Tuning a nanobody against a Streptomyces winged helix-turn-helix transcriptional regulator

The target is a winged helix-turn-helix transcriptional regulator from Streptomyces: MTRSRAQDPNVCGVTAAIAVIEGKWKTSLLWLLESGPRRPGELRRRLPGLTEKVLTQALREMAEDGVVHREVHDVLPPKTVYSLTAFGRDLATALNPVAEWGHRRLERLREREGEHEREAAS

The starting nanobody, numbered sequentially rather than by an antibody scheme, is: QVQLVESGGGVVQPGRSLRLSCAASGSLASNNLMGWYRQAPGKQRELVASIFSTSGSTNYADSVKGRFTISRDNSKNTMYLQMNSLKPEDTAVYYCYAVEYEGSGFMPSYKNRYWGQGTQVTVSS

Folding the sequences together gives this model.
Amino acid sequence: MTRSRAQDPNVCGVTAAIAVIEGKWKTSLLWLLESGPRRPGELRRRLPGLTEKVLTQALREMAEDGVVHREVHDVLPPKTVYSLTAFGRDLATALNPVAEWGHRRLERLREREGEHEREAAS
Amino acid sequence: QVQLVESGGGVVQPGRSLRLSCAASGSLASNNLMGWYRQAPGKQRELVASIFSTSGSTNYADSVKGRFTISRDNSKNTMYLQMNSLKPEDTAVYYCYAVEYEGSGFMPSYKNRYWGQGTQVTVSS
Repeated sequence: MTRSRAQDPNVCGVTAAIAVIEGKWKTSLLWLLESGPRRPGELRRRLPGLTEKVLTQALREMAEDGVVHREVHDVLPPKTVYSLTAFGRDLATALNPVAEWGHRRLERLREREGEHEREAAS
Repeated sequence: QVQLVESGGGVVQPGRSLRLSCAASGSLASNNLMGWYRQAPGKQRELVASIFSTSGSTNYADSVKGRFTISRDNSKNTMYLQMNSLKPEDTAVYYCYAVEYEGSGFMPSYKNRYWGQGTQVTVSS
């Protein structure tokens, strides 16, 4: 999926929602920000492999999509803090039933794997 | 260390009811999925019903919808399966299971899965 699909008013609702969190990092960023405001360094420490350039771009896109708020404090050195908007919190809440469905799917896969092991041992 | 103990199985006539219980001993994580599988002779184990601890969301096999109800009592760390309008096709060993998750929000991860020893349910005239 590409960035342009998040801004296309003609896509269906589920596609529009998934587009906001597409890619390697945005789902994890949404999750980390659900627990409270965070500085960029905190986000990077929690997500090994996430570079500053990639983080900045992802957060900019999420702010453009209306789910992240960026605040810059006028202090020395400047302090940037990211948080979820109310709309971003609504998205995070909407993902809970999807996560439960995913966990049921994982249990189905584990049971299929266990069944094959029992059949092979017989 | 978690152990699951089923009870409530038995022999009943068609159309009657049974209530299965599954008590979890030990320190089952508060974020869990509990449920029942059943296995009839010569058949594969199949999911009957499940319930999440956090949301209370339930899922049922089509063959039991409207007849079976899964519930839980978090204060007793116990799950129940109310089985009404029992049919001979419901005859099976019923296994309690539990899955533990770590974390909160929409990204908890799998931790462990536990099985009970099973309880026999026989529906016959």

Every structure here is a computed model and every binding outcome a prediction, not a measurement.

1. What verdict describes the predicted effect of Y110G on binding? Improvement. Tyr110, in the binder's CDR3 loop, rests against target Arg110, whereas glycine makes no lasting contact. Elsewhere, binder Arg45 gains a salt bridge to target Glu111 and binder Tyr97 a hydrogen bond to target Glu107. Against that, binder Pro108 stops leaning on target His103, and binder Arg113 nears the similarly charged target Arg110. A more flexible loop may let the new polar contacts form. Y110G is kept, and this variant becomes the parent sequence.

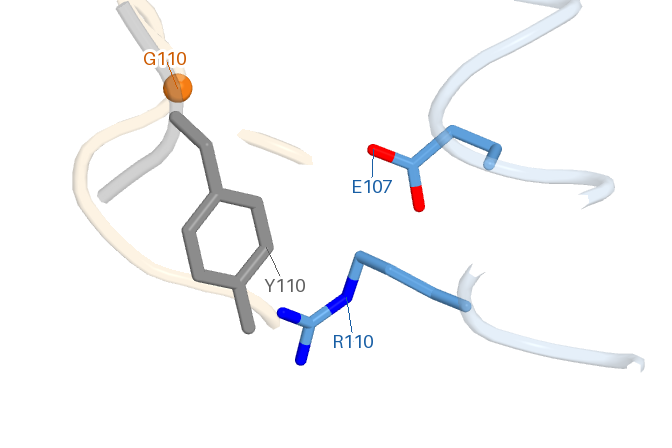
Y110G beside target Glu107 and Arg110, with the old side chain in gray, the new in orange and target residues in blue. Dashes in these pictures mark polar contacts in a single prediction; the discussion ignores those that don't recur across predictions.

2. Would you expect S50G to enhance affinity, reduce it or leave it alone? It is predicted to reduce it sharply. Ser50, in the binder's CDR2, hydrogen-bonds to target Arg104. Glycine removes the hydroxyl and loosens the backbone, and either could explain why the variant finds no reliable binding position.

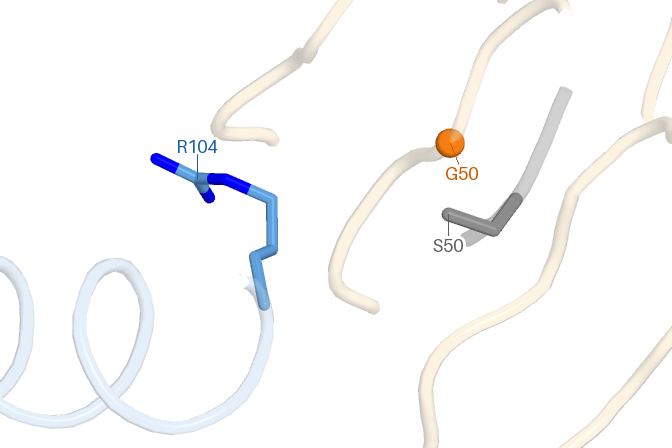
S50G beside target Arg104.

3. Does S104R+F106Y help or hurt modelled binding? It hurts badly. In the binder's CDR3, Ser104 makes a backbone hydrogen bond to target Trp31, while Phe106 nestles among target Thr27, Leu30, Trp31, Ala92, Leu95 and Asn96. Both changes add bulk around this largely hydrophobic patch, but the variant cannot be placed with confidence, and this trial cannot divide the blame.

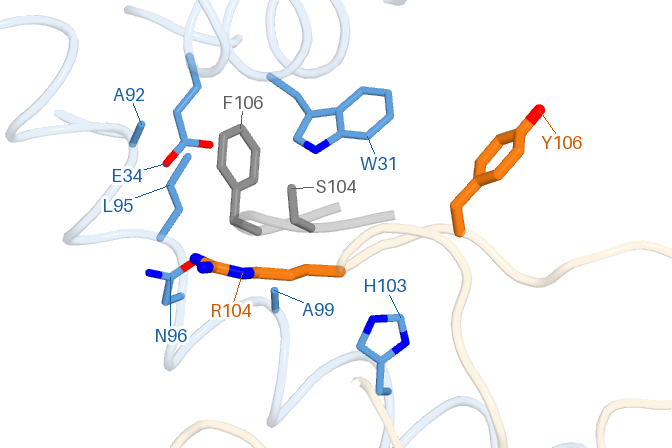
S104R+F106Y overlaid on the parent's pose, near target Trp31, Glu34, Leu95 and Asn96.

4. Is V99I+S104R+F106Y expected to increase affinity? No, a large decrease is expected. The extra change enlarges the binder's CDR3 residue Val99, which lies against target Glu107. Isoleucine does not rescue the other two changes, and the modelled complex is again too uncertain to interpret.

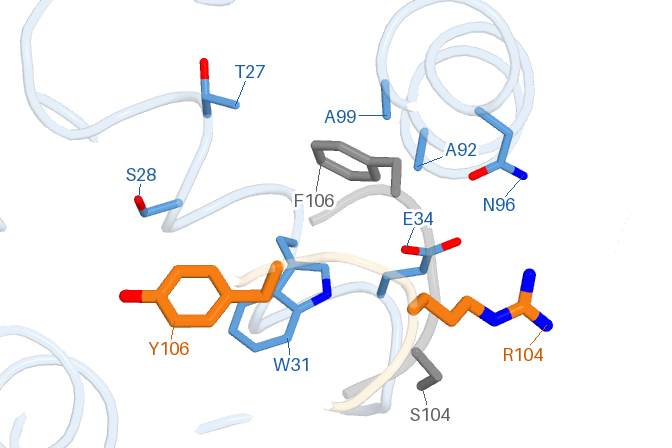
The S104R and F106Y changes overlaid on the parent's pose, near target Thr27, Trp31, Glu34 and Asn96.

5. What is predicted for binding with N59P+Y97F+S104L? Decline, and a steep one. In the parent sequence, CDR2 Asn59 touches target Arg104, while CDR3 Tyr97 and Ser104 hydrogen-bond to target Glu107 and Trp31 respectively. Proline restricts the backbone, phenylalanine lacks tyrosine's hydroxyl, and leucine adds greasy bulk. No dependable complex emerges to show which matters.

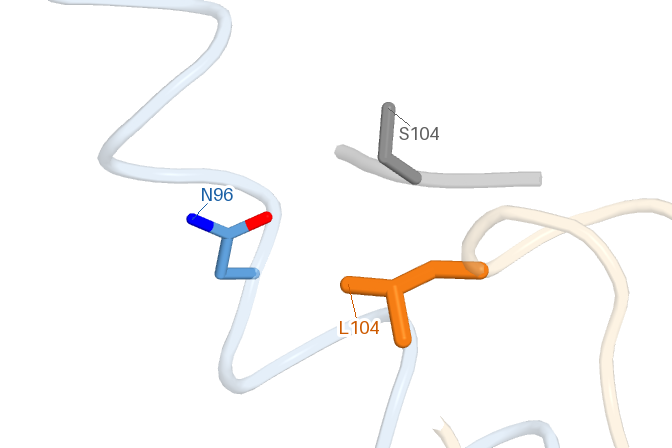
S104L overlaid on the parent's pose, beside target Asn96.

6. How would you class S104R alone: affinity-enhancing, reducing or neutral? Strongly affinity-reducing, by prediction. In place of serine's backbone bond to target Trp31, the binder's arginine lies against that tryptophan, forms a salt bridge with target Glu34, and hydrogen-bonds to target Asn96 and His103. However, binder Phe106 loses touch with target Leu30 and Ala92, and binder Ser50 loses its bond to target Arg104. The new contacts seem to come at the expense of more valuable ones.

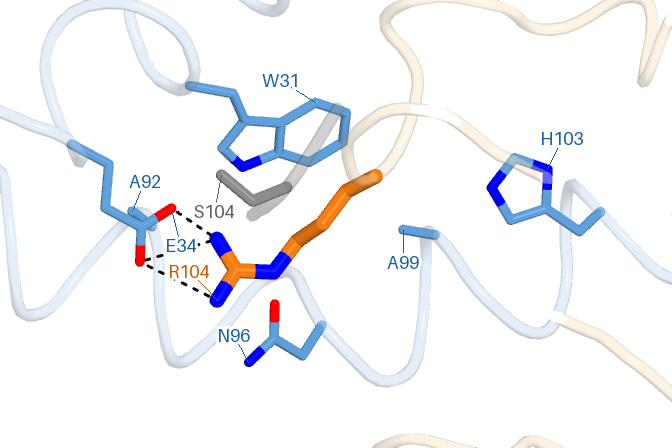
S104R near target Trp31, Glu34, Asn96 and His103, with the parent overlaid on the variant's pose.

7. Does F106Y by itself help or hurt? It greatly hurts predicted binding. The change adds only a hydroxyl to the binder ring that sits by target Leu30, Trp31 and Leu95, yet no convincing pose remains. A buried hydroxyl needs a hydrogen-bond partner, and perhaps this version of the loop cannot bring it to one.

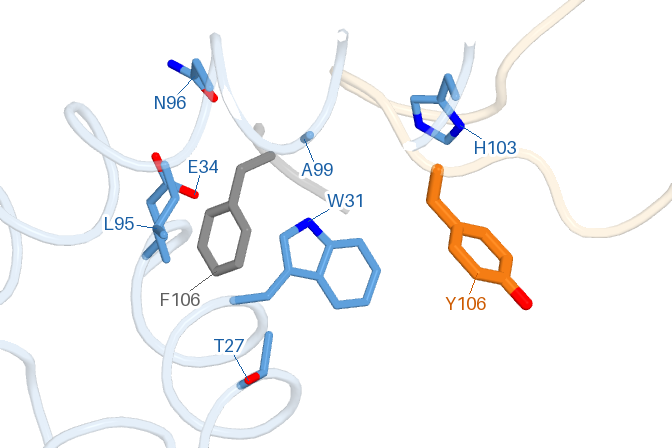
F106Y overlaid on the parent's pose, near target Thr27, Trp31, Leu95 and Asn96.

8. Should we expect higher affinity from F52Y+Y97N+R113W? No, a large drop is predicted. The binder's CDR2 Phe52 lies across target Glu100, His103 and Arg104, and its CDR3 residues Tyr97 and Arg113 both engage target Glu107. Tryptophan cannot keep arginine's salt bridge, asparagine has a shorter reach than tyrosine, and the ring at 52 becomes more polar. With no trustworthy pose, all three remain suspects.

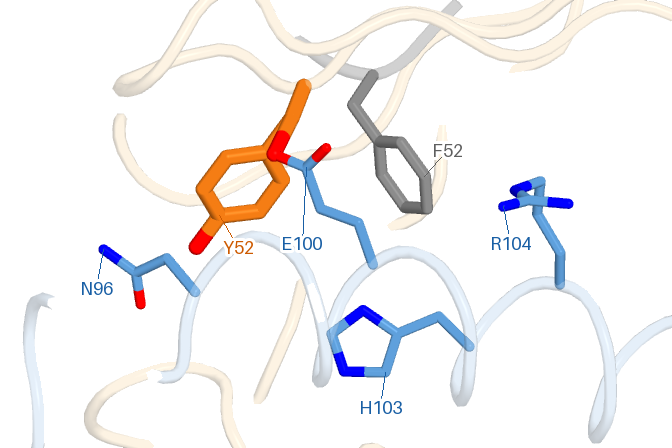
F52Y beside target Asn96, Glu100, His103 and Arg104.

9. Which word sums up the predicted consequence of F106Y+P108R? Improvement. Binder Tyr106 keeps phenylalanine's contacts and adds hydrogen bonds to the backbone of target Thr27 and Trp31. Further along CDR3, Arg108 retains proline's backbone bond to target His103, rests against that histidine and forms a salt bridge with target Glu100. Binder Tyr97 gives up its bond to target Glu107. Since F106Y alone fares poorly on the same parent sequence, adding P108R makes the difference, perhaps by anchoring the loop so that the hydroxyl finds partners. P108R is not tested alone, however. Both changes join Y110G in the parent sequence.

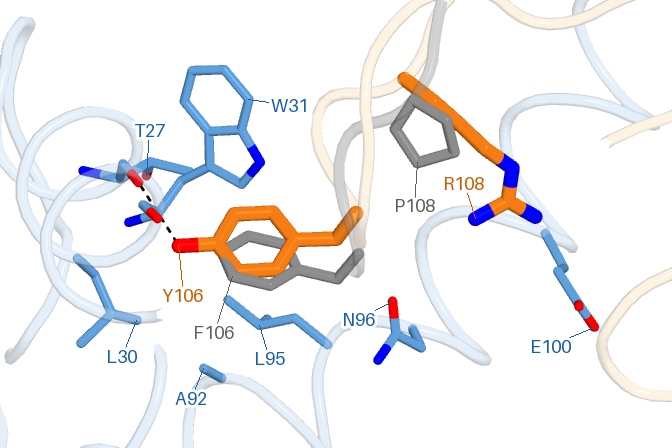
F106Y+P108R among target Thr27, Leu30, Trp31, Leu95 and Glu100.

10. Is S50P enhancing, reducing or neutral for affinity? Strongly reducing, in the model. Proline still touches target Arg104 but cannot make serine's hydrogen bond. The binder shifts, bringing its Leu33, Tyr37 and Leu47 to target Glu107, while its Gln44, Arg45 and Ser57 lose polar links to target Glu119, Glu111 and Arg104 respectively. Taken with S50G, this suggests that the serine hydroxyl helps seat the binder.

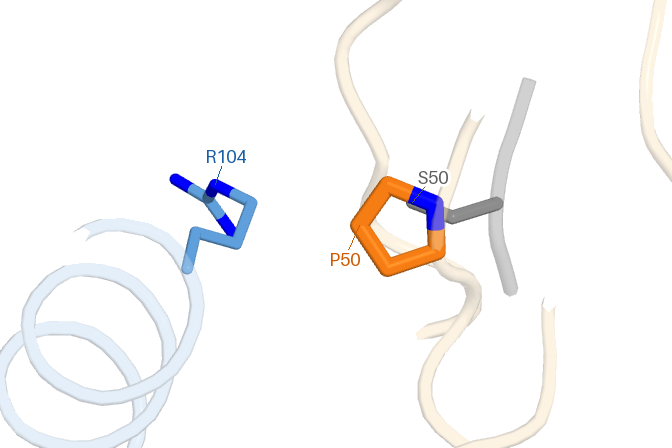
S50P beside target Arg104.

11. Will L33I+T54V+G105L help or hurt? It hurts predicted binding severely. In the parent sequence, CDR1 Leu33 only grazes target Arg104 and Glu107, CDR2 Thr54 brushes target Glu100, and CDR3 Gly105 skims target Trp31 and Asn96. Such faint contacts do not explain why the variant has no clear pose, though altered loop shape is a possibility.

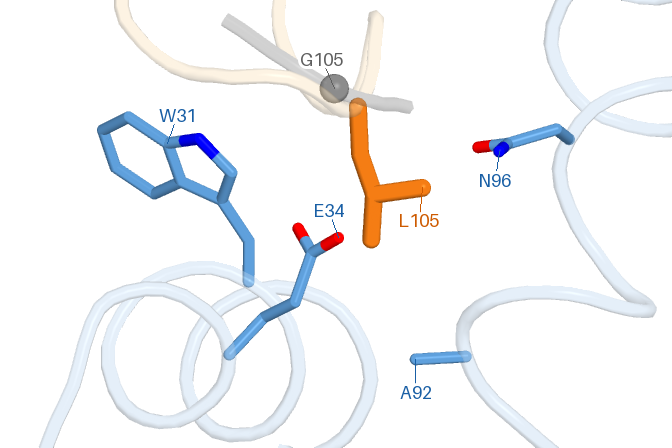
G105L near target Trp31, Glu34, Ala92 and Asn96.

12. Is S104R expected to raise affinity now that the binder carries Tyr106 and Arg108? No, a large decrease is expected. Serine's backbone bond to target Trp31 belongs to a well-defined arrangement, whereas the arginine variant cannot be reliably positioned. Those two neighbours are apparently not enough to accommodate the longer side chain.

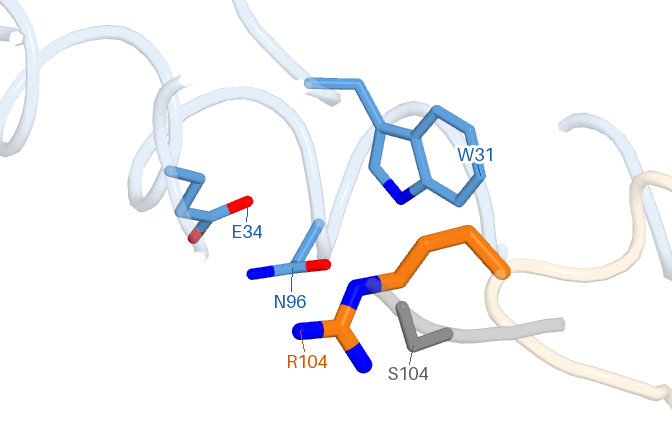
S104R overlaid on the parent's pose, near target Trp31, Glu34 and Asn96.

13. What is the forecast for binding with Y101M? Decline, and the predicted loss is large. At this binder CDR3 position, flexible methionine touches target His103 just as the flat tyrosine ring does, but the binder moves. Its Val99 leaves target Glu107, its Gln44 loses a hydrogen bond to target Glu119, and its Arg45 loses the salt bridge to target Glu111. The cost may therefore lie away from the changed residue.

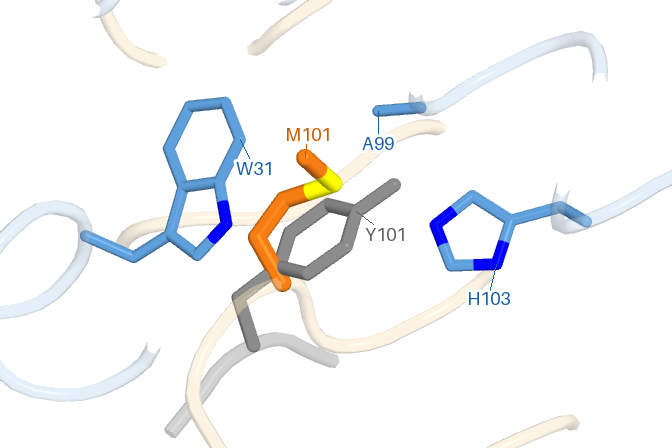
Y101M near target Trp31, Ala99 and His103, with the parent overlaid on the variant's pose.

14. Where does S104P belong: enhancing, reducing or neutral? It is predicted to reduce affinity greatly. Binder Ser104 bonds to target Trp31 through the backbone, and proline both restricts backbone angles and removes the amide hydrogen. That could distort the loop, although the modelled complex is too uncertain to confirm it.

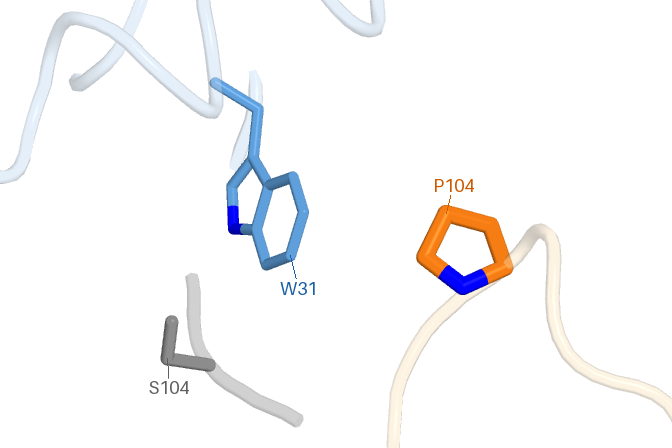
S104P overlaid on the parent's pose, beside target Trp31.

15. Does F52Y+G105S help the binder or hurt it? It hurts computed binding heavily, leaving no credible pose. One change adds a hydroxyl to the binder ring lying on target Glu100, His103 and Arg104; the other replaces a flexible glycine near target Trp31 and Asn96. Both positions have figured in earlier losses, but always in company, so neither can be singled out.

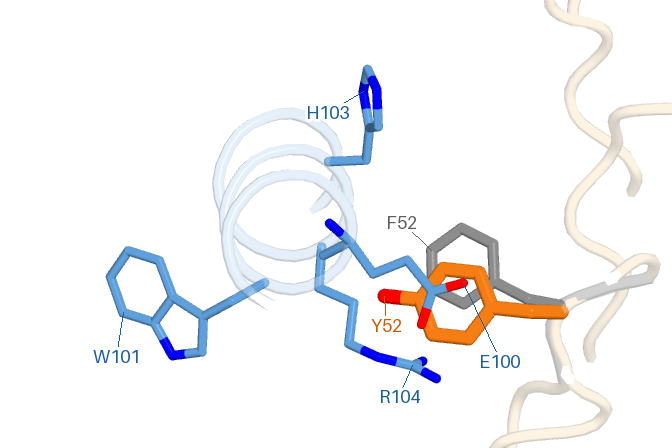
F52Y overlaid on the parent's pose, near target Glu100, Trp101, His103 and Arg104.

16. Is Y101M+S104R+G110Y expected to increase affinity? Yes, an increase is expected. Binder Arg104 keeps the backbone bond to target Trp31, adds packing and further hydrogen bonding there, forms a salt bridge with target Glu34 and bonds to target Ser35, despite the nearby positive charge of target Arg38. Binder Met101 stays on target His103, and the restored Tyr110 again meets target Arg110. Binder Arg113 comes off that arginine and takes over from binder Arg45 in pairing with target Glu111, while binder Tyr106 no longer rests on target Asn96. Y101M and S104R each fare badly alone, and G110Y undoes an earlier gain, so the changes appear to depend on one another. All three enter the parent sequence.

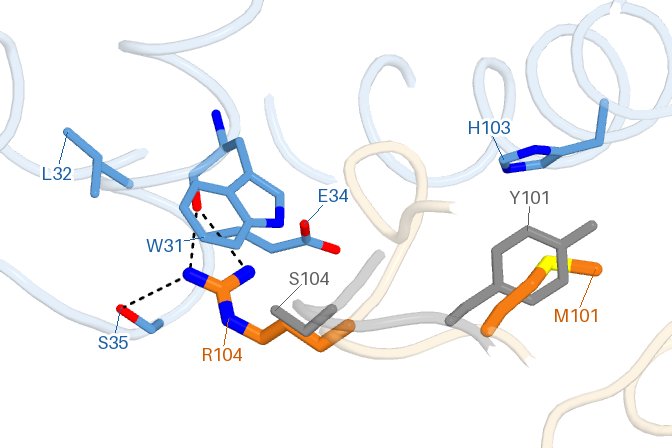
Y101M and S104R among target Trp31, Leu32, Glu34, Ser35 and His103.

17. What verdict fits the predicted effect of L33I? Decline. Leu33, in the binder's CDR1, is only just within reach of target Arg104 and Glu107, and isoleucine holds no consistent contact. Binder Tyr37 gains a hydrogen bond to target Glu107 and binder Arg45 escapes the like charge of target Arg118, but binder Gln44 leaves target Glu115 and binder Ser50 loses its bond to target Arg104. Branching closer to the backbone may disturb neighbours that do touch the target.

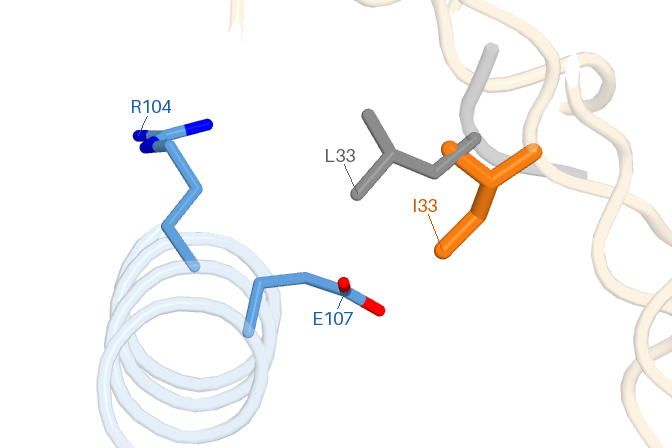
L33I near target Arg104 and Glu107.

18. Would you call F52W+Y97F+R104N enhancing, reducing or neutral? Sharply reducing, as predicted affinity goes. At binder position 104, asparagine is short and neutral and cannot keep the salt bridge to target Glu34. Tryptophan enlarges the binder ring facing target Glu100, His103 and Arg104, while Y97F alters a residue now only marginally touching target Glu107. No reliable pose separates these effects, and the parent sequence stands.

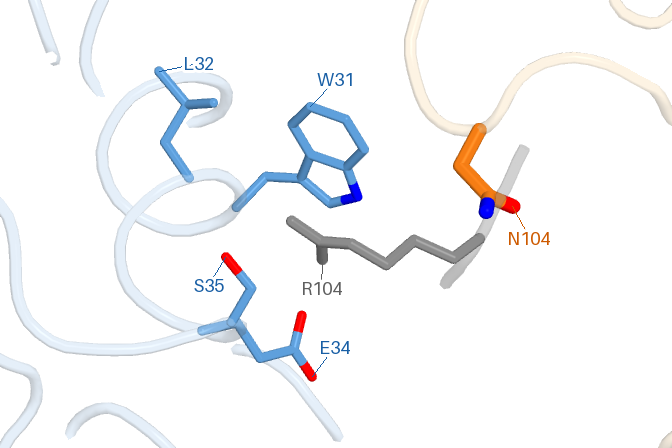
R104N overlaid on the parent's pose, near target Trp31, Leu32, Glu34 and Ser35.

The best design overall comes from trial 16: QVQLVESGGGVVQPGRSLRLSCAASGSLASNNLMGWYRQAPGKQRELVASIFSTSGSTNYADSVKGRFTISRDNSKNTMYLQMNSLKPEDTAVYYCYAVEMEGRGYMRSYKNRYWGQGTQVTVSS

It differs from the start by Y101M+S104R+F106Y+P108R, with position 110 back at tyrosine. It is predicted to bind far better than the starting nanobody, though confidence in its modelled interface is moderate.

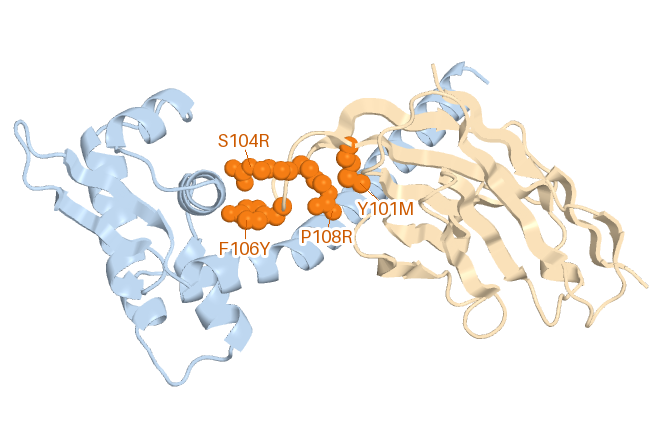
The whole final complex, with the target in pale blue, the binder in pale orange and side chains that differ from the start as orange spheres.

What, then, does this target want from a binder? The predictions favor an aromatic ring at binder position 106, against target Leu30, Trp31, Ala92 and Leu95, with tyrosine favored when Arg108 accompanies it. They also favor positive CDR3 side chains facing the target's glutamates: binder Arg108 at Glu100, binder Arg113 at Glu107 and Glu111, and binder Arg104 at Glu34. That last arginine pays off only alongside binder Met101 and Tyr110, which rest on target His103 and Arg110. In CDR2, the favored designs keep the small hydroxyl of Ser50 and the ring of Phe52 against target Arg104.

The predictions argue against glycine or proline at binder position 50, proline at 104 and isoleucine at 33. Less certainly, they discourage replacing binder Phe52, Tyr97 or Gly105, which are changed only in combination. Above all, they favor judging CDR3 changes together, since a side chain that lowers predicted affinity alone can belong to a set that raises it.